Reading an Antibody Interface Through Successive Edits

The target is a Nif11 domain-containing protein from Pseudoalteromonas: MGLNSNGLKQFSENLKKLQNKQSVPLDDLMTDKFIADNTHHKTFEKLLNASGYSVETESDFEVIPDDKWDIHIANCTNFSSWQEMQQAAANEYVSKQLLG
The starting binder is an antibody Fv, heavy chain then light chain, each numbered sequentially from its first residue: VH: QVQLVQSGAEVKKPGASVKVSCKASGYTGSGGEVSWVRQAPGQGIEWMGWINPYKGETNYAQKVQGRVTMTTDRSTSTAYMDLRSLRSDDTAVYYCARPYYYRGLYYSFDNGMSVWGQGTTVTVSS VL: DVVMTQSPLSLPVTLGQPASISCRSSQSLLDSFGFTNLNWFQQRPGQSPRRLIYKVSYRASGVPDRFSGSGSGTDFTLKISRVEAEDVGFYYCMQDLQDPYTFGGGTKVEIK

Modelled complex:
């Protein structure tokens, strides 16, 4: 975050944009960097493929049993659950939106 | 659709304990913090605390600290609130509330007390 | 603790007319991520609370668009653009910025 007038203006604009969002696409949260930093995999696609579930649609992802998905996340990431992982990714996303 | 189903009404004497259950009906998965609140007859809503179902971390309101224990059983998607050393001013309707969790291609910032149980009336009388 | 103060305590309304409820927090509810952690709940007679609004102005799923929230800093407002009979009940603001989560004292909405 910059302290000059341009940096303050950009931060304020970024804050307004963030406050207008109700949701973020999962692809925008689960960046290659976030995945590589926090999991055994380099991309979210590889993490998903390692689960053994075939996911081509949102419905395919939604029908995965939550307990099995959470076990998969706990086994291959630094997180104990999908919700914890998503919250960490969302925190990083928000920080980037405010600073970038 | 996700619903939270709580255990039935309880009548207790002072000094007893009560354990209220809160089971997710339907498949919600992990969700975030499970909060417990209560509402005495004719009164507003008082927060009692929350539990993180994955780490087992809790934070209790000071008024009930030392008398309350919150636990979860992830295999049954059930949260529990155990209130001990009951007093007449513990008479209230007790509610659980948690975020709605669905697994999809979007993350929603709607992650607070979005799904509520039906309430459990606990009456403490001598 | 963050004190949440609602006004009015009782709000008689006429069907089809607008209604407005005020809530004031004793401190800012802005978190480090830029969200203001202010919620509005409705409790119809004999029912559990239902969330109407989160993060000041976002309607929860299934909430009619006649409900809207606004505000900034420490002053917040819930508006009902056209009151319907099913809107009778109690309304609560609540902050979830910090523990303990605290509720306003409530506003009773009733048809006059």
Every structure and every outcome below is a computer prediction, and none has been checked by experiment.

The first round makes one edit, Phe109Leu, in the heavy-chain CDR-H3 loop. In the baseline, here the starting design, heavy-chain Phe109 packs against target residues Leu18, Lys21, Gln22, Val24 and Val94, and its backbone hydrogen-bonds with the backbone of Gln22. The edit is predicted to impair binding, so the baseline stands. The variant has no reliably modelled placement on the target, so its new contacts cannot be described. Leucine is also hydrophobic, but it is smaller and not aromatic, and probably covers this patch less well.

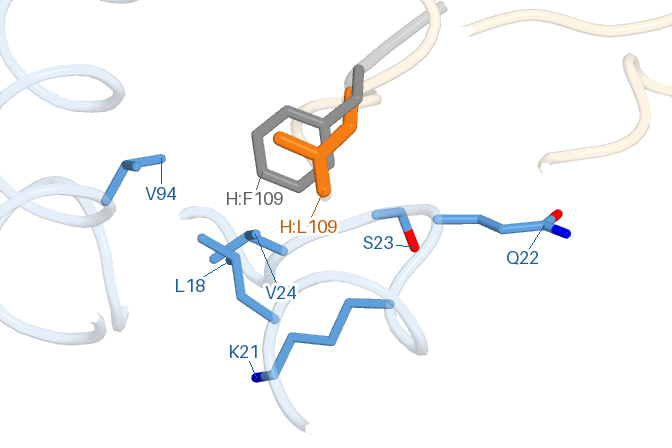
Heavy-chain Phe109Leu beside target residues Leu18, Lys21, Gln22, Ser23, Val24 and Val94, with the old side chain in gray, the new one in orange and the target in blue. Each close-up shows one of several predicted models, with close polar atoms joined by dashes; some don't hold up in repeat predictions, and the text doesn't count them.

The next round combines three heavy-chain CDR-H3 edits: Arg103Ile, Gly104Arg and Tyr106Phe. The side chain of Arg103 forms a salt bridge with target Asp66, hydrogen-bonds to the backbone of Phe61 and Ile64, and packs on Phe61, Ile64, Trp69 and Trp82. Gly104 lies close to Leu26, Glu58, Phe61 and Glu62, while Tyr106 packs on Ser23 and Pro25. Together the edits are predicted to give weaker binding, and the baseline is unchanged. Again the modelled pose is too uncertain to read contacts from. Isoleucine has no charge to offer Asp66, a likely part of the loss, though the three edits cannot be separated.

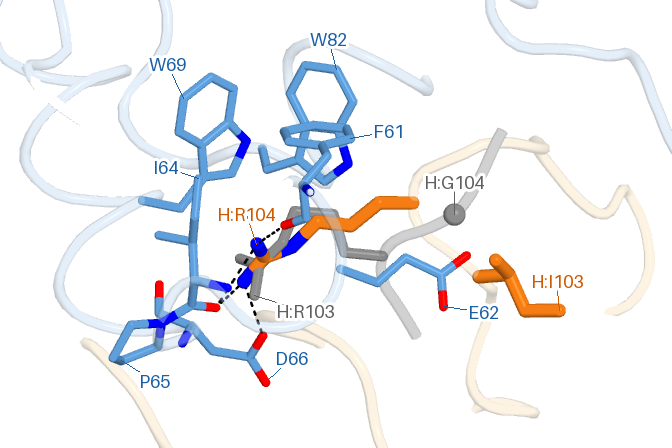
Heavy-chain Arg103Ile and Gly104Arg near target residues Phe61, Glu62, Ile64, Pro65, Asp66, Trp69 and Trp82.

Three edits come next: heavy-chain Tyr101Phe and Phe109Lys, both in CDR-H3, and light-chain Phe33Ile in CDR-L1. Tyr101 packs on target Asp66 and Trp82, Phe109 occupies the patch described in the first round, and light-chain Phe33 packs on Asn91. The predicted effect is negative, and none of the edits is kept. The model does not settle on a trustworthy pose. Lysine would bring a charge to a largely hydrophobic patch at position 109, which may contribute, but the round does not isolate it.

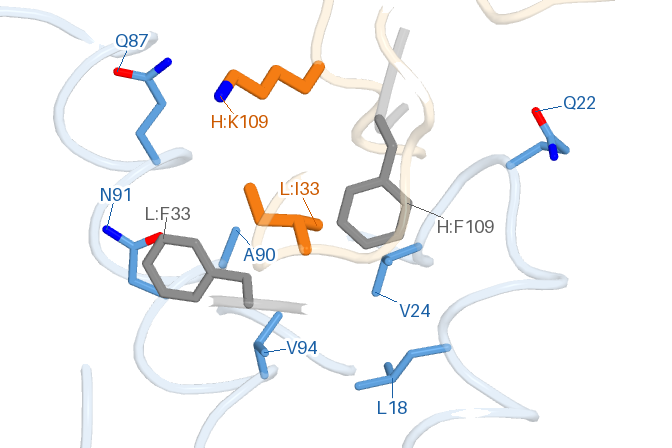
Heavy-chain Phe109Lys and light-chain Phe33Ile near target residues Leu18, Gln22, Val24, Gln87, Ala90, Asn91 and Val94.

The following round changes four residues: heavy-chain Tyr27Arg in CDR-H1, Gly104Pro and Tyr106Asp in CDR-H3, and light-chain Phe33Lys in CDR-L1. Tyr27 only comes near target Asp66, and Gly104 lies close to Leu26, Glu58, Phe61 and Glu62. Tyr106 packs on Ser23 and Pro25, and light-chain Phe33 on Asn91. This set is predicted to bind more weakly than the baseline, which is retained. No dependable contacts emerge for the new residues. Replacing the aromatic ring at 106 with a small, charged aspartate probably costs packing, but any of the four edits could be responsible.

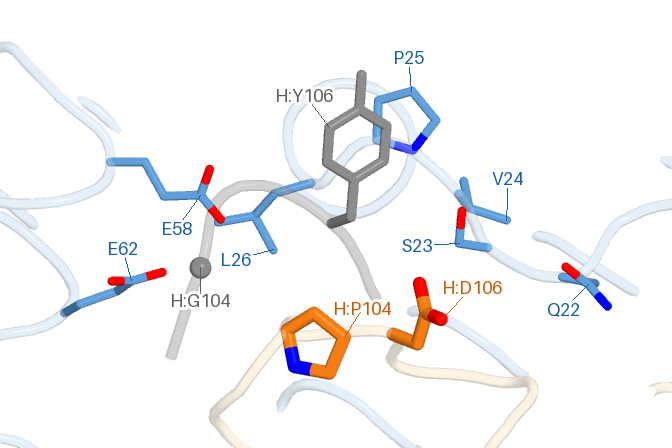
Heavy-chain Gly104Pro and Tyr106Asp, laid onto the earlier design's pose, near target residues Gln22, Ser23, Val24, Pro25, Leu26, Glu58 and Glu62.

Another round joins heavy-chain Tyr101Phe and Tyr107Leu, in CDR-H3, with light-chain Gly34Phe in CDR-L1. Tyr101 packs on target Asp66 and Trp82. Tyr107 packs on Leu29, Gln86 and Ala90, hydrogen-bonds to Gln87, and pairs backbone to backbone with Val24. Light-chain Gly34 sits near Leu15 and Gln19. Binding is predicted to be impaired, and the baseline carries on unaltered. The new pose is not well defined. Leucine lacks both the aromatic ring and the hydroxyl of Tyr107, a plausible cost, although the edits were made together.

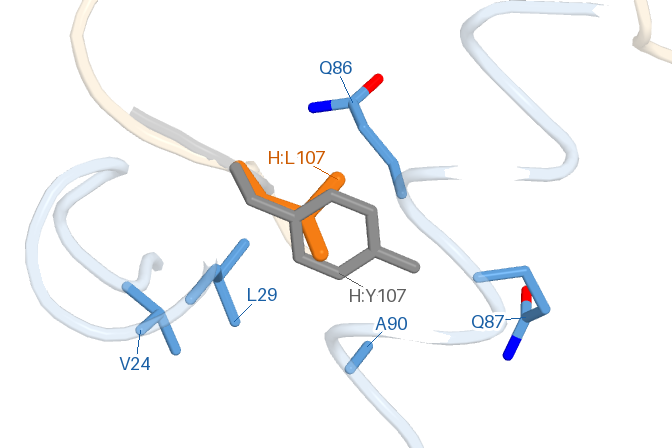
Heavy-chain Tyr107Leu near target residues Val24, Leu29, Gln86, Gln87 and Ala90.

Here the edits are heavy-chain Tyr54Phe in CDR-H2, heavy-chain Arg103Tyr in CDR-H3 and light-chain Tyr58Ser in CDR-L2. Tyr54 packs on target Ser81, and Arg103 holds its salt bridge with Asp66 and the contacts around it. The side chain of light-chain Tyr58 hydrogen-bonds to the backbone of Gln19 and Lys21 and packs on Gln19, Lys21 and Gln22. The model expects weaker binding, and the baseline remains. It gives no firm position for the variant. Tyrosine at 103 is large and polar but uncharged, so the missing charge opposite Asp66 is one likely factor among the three changes.

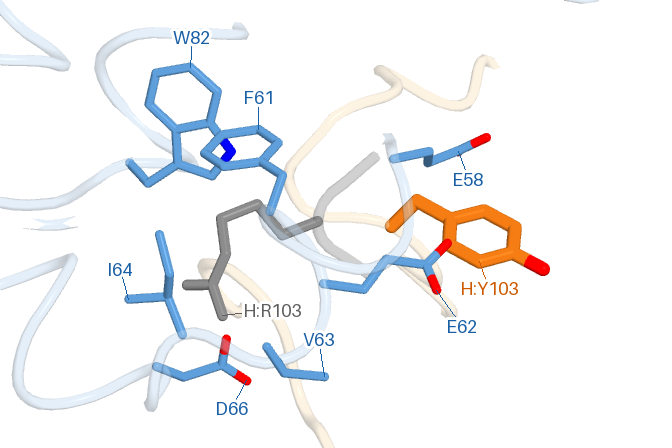
Heavy-chain Arg103Tyr, laid onto the earlier design's pose, near target residues Glu58, Phe61, Glu62, Val63, Ile64, Asp66 and Trp82.

A single edit follows, heavy-chain Arg103Leu in CDR-H3. It acts on the same arginine, with its salt bridge to target Asp66, its hydrogen bonds to the backbone of Phe61 and Ile64, and its packing on Phe61, Ile64, Trp69 and Trp82. Alone, it is predicted to impair binding, and Arg103 stays in the baseline. The variant's placement is uncertain. Leucine could still pack on hydrophobic neighbors but cannot pair with Asp66, which probably explains much of the loss.

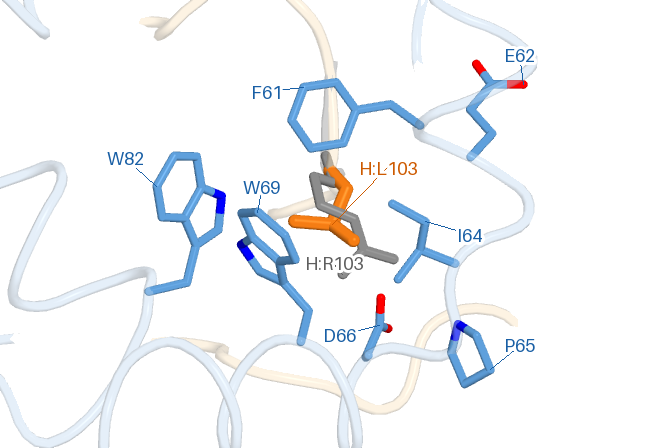
Heavy-chain Arg103Leu near target residues Phe61, Glu62, Ile64, Pro65, Asp66, Trp69 and Trp82.

The next three edits are all in the heavy chain: Thr28Ser in CDR-H1, and Tyr107Ser and Ser108Gly in CDR-H3. Thr28 lies near target Asp66 and Ser108 near Gln22 and Ser23, both without firm contacts. Tyr107 packs on Leu29, Gln86 and Ala90 and hydrogen-bonds to Gln87. The predicted effect is negative, and the baseline is kept. No clear binding pose is modelled. Serine is far smaller than tyrosine and would leave much of the packing at 107 unfilled, a likely contributor within this joint change.

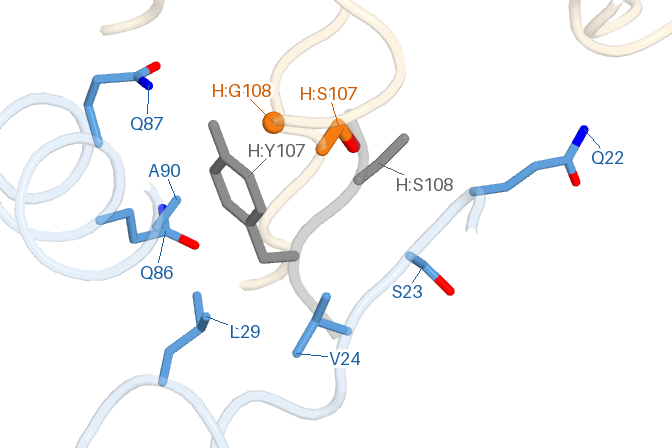
Heavy-chain Tyr107Ser and Ser108Gly, laid onto the earlier design's pose, near target residues Gln22, Ser23, Val24, Leu29, Gln86, Gln87 and Ala90.

Four edits to the first loops of both chains come next: heavy-chain Ser30Arg and Gly31Thr in CDR-H1, and light-chain Ser32Trp and Phe33Asn in CDR-L1. Ser30 lies near target Asp70 and Ser81, and Gly31 near Gln83. Light-chain Ser32 has no lasting contact, while Phe33 packs on Asn91. The combination is predicted to bind less tightly, and the baseline does not change. With no trustworthy pose for the variant, the contacts do not show which edit matters.

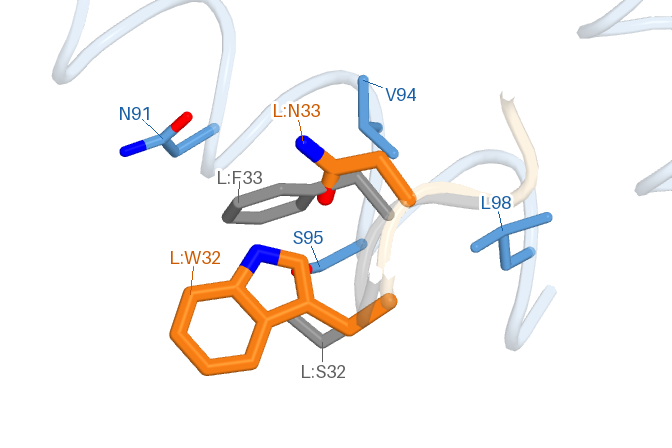
Light-chain Ser32Trp and Phe33Asn near target residues Asn91, Val94, Ser95 and Leu98.

This round edits heavy-chain Tyr102Arg in CDR-H3, light-chain Phe33Arg in CDR-L1 and light-chain Tyr58Phe in CDR-L2. Tyr102 only approaches target Glu58 and Glu62. Light-chain Phe33 packs on Asn91, and Tyr58 both packs on Gln19, Lys21 and Gln22 and hydrogen-bonds to the backbone of Gln19 and Lys21. The trio is predicted to improve binding by a large margin, and all three edits enter the baseline. Arg102 now forms a salt bridge with Glu62, light-chain Arg33 packs on Val94, and Phe58 packs on Gln19, Asn20 and Gln22 without the tyrosine's hydrogen bonds. The new pairing of opposite charges at 102 probably helps, but the gain belongs to the set.

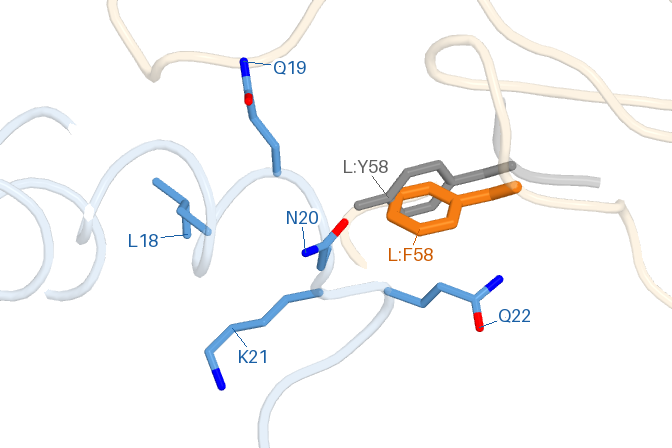
Light-chain Tyr58Phe near target residues Leu18, Gln19, Asn20, Lys21 and Gln22.

From that design, one edit is made in heavy-chain CDR-H3: Gly104Val. Gly104 sits close to target Leu26, Glu58, Phe61 and Glu62 without packing firmly. The change is predicted to impair binding, and glycine remains. Val104 makes only loose contact with Leu26 and Phe61. Around it, Leu105 starts to pack on Phe61 but loses its backbone hydrogen bond to Glu58, Arg103 loses its packing on Trp82, and Tyr106 its packing on Pro25. The added bulk probably disturbs these neighbors.

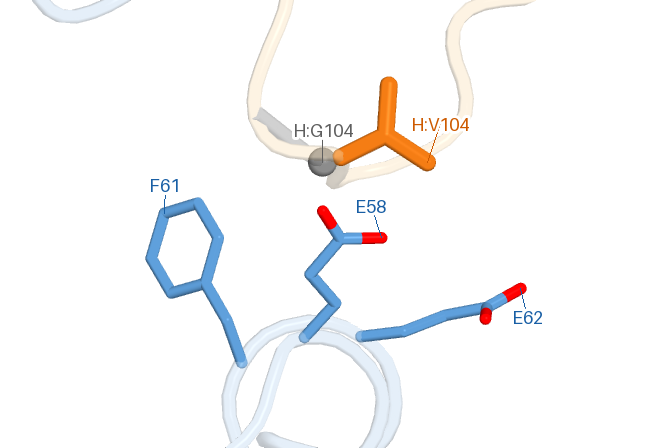
Heavy-chain Gly104Val near target residues Glu58, Phe61 and Glu62.

Heavy-chain CDR-H2 is next, with the lone edit Lys55Phe. Lys55 forms a salt bridge with target Glu84. The variant is predicted to bind more weakly, and Lys55 is retained. Phe55 packs on Ser80 instead, and nearby Tyr54 loses its hydrogen bond to Asp70 and its packing on Ser81. An uncharged ring cannot replace the lysine's attraction to Glu84, which likely accounts for part of the loss.

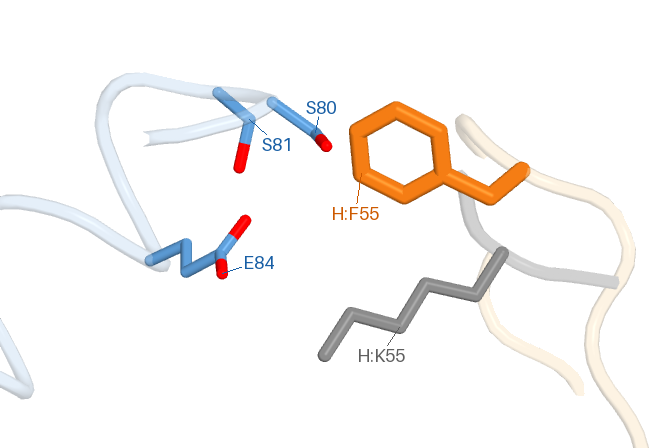
Heavy-chain Lys55Phe near target residues Ser80, Ser81 and Glu84.

Four edits are then combined: heavy-chain Tyr54Phe in CDR-H2, Gly104Arg and Leu105Phe in CDR-H3, and light-chain Phe35Leu in CDR-L1. Tyr54 hydrogen-bonds to target Asp70 and packs on Asp70 and Ser81. Gly104 makes only loose contacts, Leu105 packs on Glu58 and makes backbone hydrogen bonds with Leu26 and Glu58, and light-chain Phe35 packs on Leu18. Together they are predicted to impair binding, and none is adopted. Phe54 keeps the packing but not the hydrogen bond. Arg104 forms its own salt bridge with Asp66, while Arg103 loses its contacts with Phe61. Phe105 packs on Glu58 and Phe61, and light-chain Leu35 moves to Val94 and Leu98. Two arginines may be competing for one acidic site, though the individual effects are not resolved.

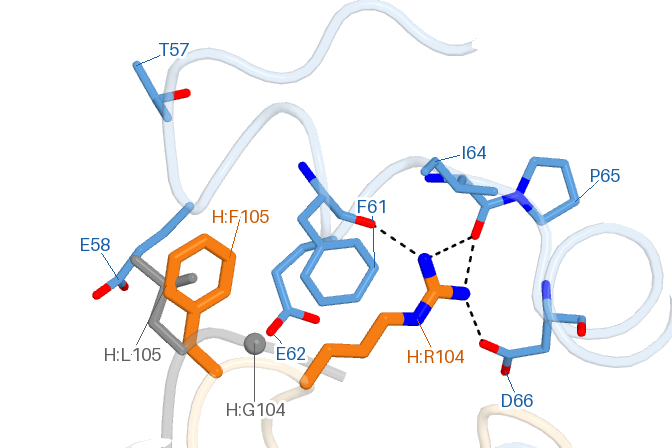
Heavy-chain Gly104Arg and Leu105Phe near target residues Thr57, Glu58, Phe61, Glu62, Ile64, Pro65 and Asp66.

The next set is heavy-chain Tyr107Trp and Phe109Asp, in CDR-H3, with light-chain Leu30Gly in CDR-L1. Tyr107 packs on target Leu29, Gln86 and Ala90 and hydrogen-bonds to Gln87. Phe109 packs on Lys21, Gln22, Val24 and Val94, and light-chain Leu30 lies near Gln19. Binding is predicted to become much weaker, and the baseline is untouched. The model finds no secure pose. A charged aspartate is a poor match for the hydrophobic side of the Phe109 patch, a probable but not isolated cause.

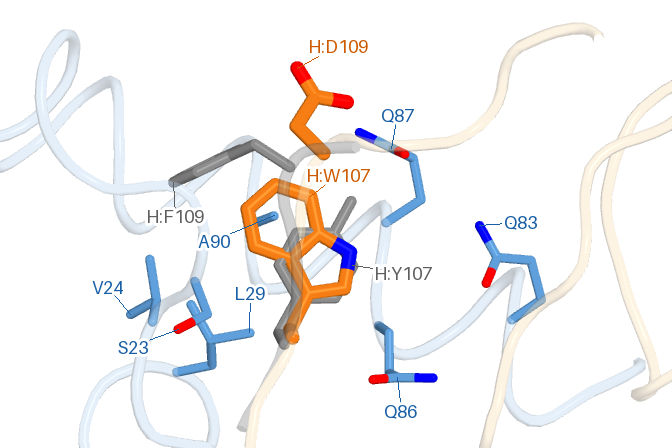
Heavy-chain Tyr107Trp and Phe109Asp near target residues Ser23, Val24, Leu29, Gln83, Gln86, Gln87 and Ala90.

One light-chain framework edit follows, Tyr54Met. This tyrosine, distinct from heavy-chain Tyr54, hydrogen-bonds to target Gln22. The single change is predicted to impair binding severely, and the tyrosine stays. Met54 has no lasting contact with the target. Elsewhere, heavy-chain Tyr54 loses its hydrogen bond to Asp70, and light-chain Arg33 shifts its packing from Val94 to Asn91. Methionine lacks the polar hydroxyl of tyrosine, which fits the lost hydrogen bond, though that contact alone may not explain so large an effect.

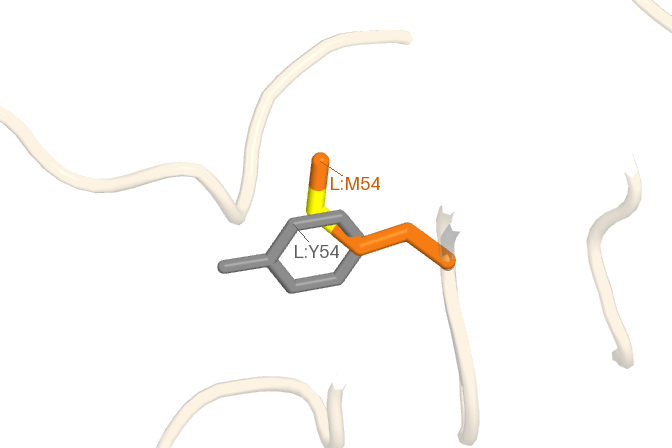
Light-chain Tyr54Met, with the old binder laid onto the new pose and no target residue close enough to be drawn.

Another single edit is light-chain Leu97Val, in CDR-L3. Leu97 has no lasting contact with the target. The edit is predicted to improve binding, and Val97 joins the baseline. It too makes no lasting contact. Light-chain Arg33 gains a hydrogen bond to the backbone of target Gln87, while heavy-chain Gly29 loses its backbone hydrogen bond to Asp66 and light-chain Phe35 its packing on Leu18. These mixed changes do not clearly explain the gain.

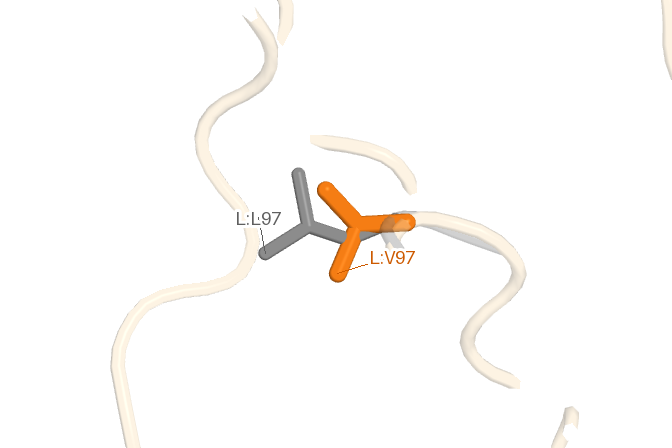
Light-chain Leu97Val, with no target residue close enough to be drawn.

Four heavy-chain edits come together next: Tyr27His in CDR-H1, and Tyr101Phe, Arg102Ser and Ser108Asn in CDR-H3. Tyr27 lies near target Asp66, Tyr101 packs on Gln83, Arg102 forms its salt bridge with Glu62, and Ser108 sits near Gln22 and Ser23. The predicted effect is negative, and the baseline is preserved. Phe101 still packs on Gln83 and Asn108 stays near the same residues, but His27 and Ser102 have no lasting contacts. Losing the charge opposite Glu62 is a likely factor, with the other edits still in play.

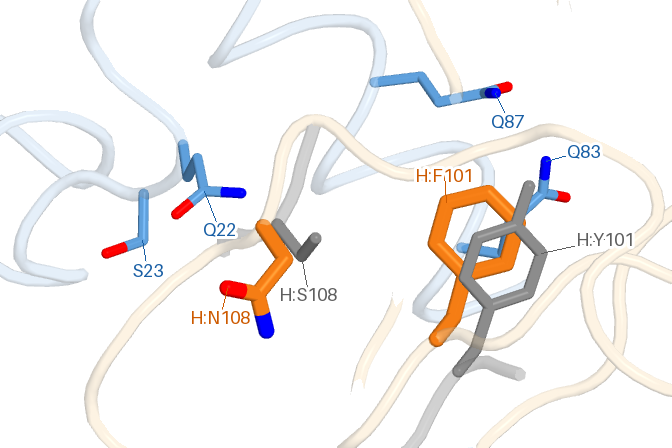
Heavy-chain Tyr101Phe and Ser108Asn near target residues Gln22, Ser23, Gln83 and Gln87.

The next round brings heavy-chain Gly32Tyr in CDR-H1, Tyr100Asp and Leu105Phe in CDR-H3, and light-chain Ala60Asp in CDR-L2. Gly32, Tyr100 and light-chain Ala60 have no lasting target contacts. Leu105 packs on target Glu58 and makes backbone hydrogen bonds with Leu26 and Glu58. The set is predicted to bind more tightly, and all four edits are carried forward. Tyr32 packs on Gln83, and Phe105 keeps both backbone hydrogen bonds while packing on Val55, Thr57, Glu58 and Phe61. Neither new aspartate touches the target steadily. The larger aromatic ring at 105 probably adds useful packing, but the credit is shared.

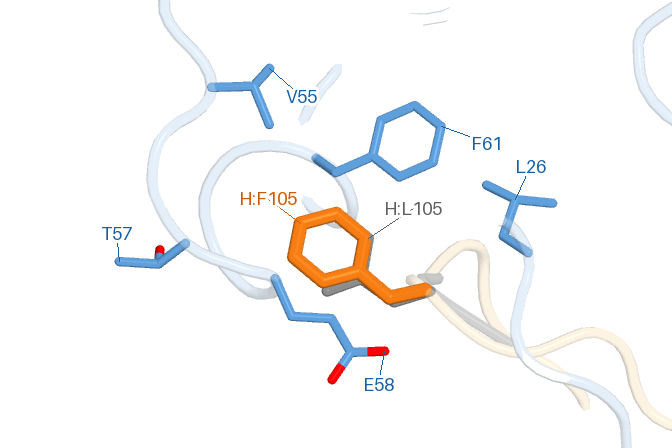
Heavy-chain Leu105Phe near target residues Leu26, Val55, Thr57, Glu58 and Phe61.

That last design is the best of the series, and is predicted to bind far more tightly than the starting one. Its sequence, heavy chain then light chain: VH: QVQLVQSGAEVKKPGASVKVSCKASGYTGSGYEVSWVRQAPGQGIEWMGWINPYKGETNYAQKVQGRVTMTTDRSTSTAYMDLRSLRSDDTAVYYCARPDYRRGFYYSFDNGMSVWGQGTTVTVSS VL: DVVMTQSPLSLPVTLGQPASISCRSSQSLLDSRGFTNLNWFQQRPGQSPRRLIYKVSFRDSGVPDRFSGSGSGTDFTLKISRVEAEDVGFYYCMQDVQDPYTFGGGTKVEIK

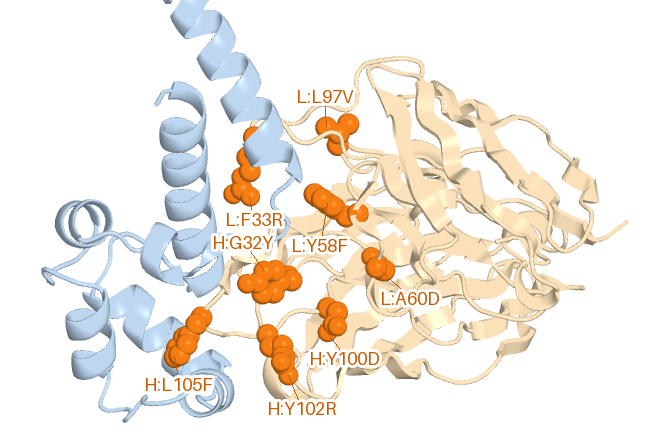
The whole final complex, with the target in pale blue, the binder in pale orange and the side chains that differ from the start as orange spheres.

Taken together, the predictions favor a binder that answers this target's acidic residues with positive charge and its hydrophobic patches with well-fitted aromatic rings. Heavy-chain CDR-H3 carries most of the interface. Position 103 favors arginine, facing Asp66 among Phe61, Ile64, Trp69 and Trp82: leucine alone is predicted to weaken binding, and isoleucine and tyrosine appear only in weaker combinations. Arginine at 102 suits Glu62, though it arrived and was removed alongside other edits.

Position 109 favors phenylalanine over the smaller leucine, and lysine and aspartate also fare poorly in combinations. Position 107 favors tyrosine, which both packs and hydrogen-bonds. Leucine, serine and tryptophan all occur in weaker sets, so neither shrinking nor enlarging it looks promising, but none was tested alone. Phenylalanine at 105 is less settled, since it appears in one weaker set and one stronger one. Glycine at 104 is best left small: valine alone is predicted to hurt, as are combinations containing arginine or proline.

Outside that loop, heavy-chain Lys55 is favored over phenylalanine, and light-chain Tyr54 strongly over methionine, although the final model shows no lasting target contact for either. Light-chain Arg33 and Phe58 belong to a much stronger set, and in the final model Arg33 hydrogen-bonds to Gln87 and Asn91 while Phe58 packs on Asn20, Lys21 and Gln22. Light-chain Val97 helps on its own for reasons the contacts leave open. What the predictions advise against is removing charge opposite Asp66, Glu62 or Glu84, putting charge into the patch around Val24 and Val94, and adding bulk at heavy-chain Gly104.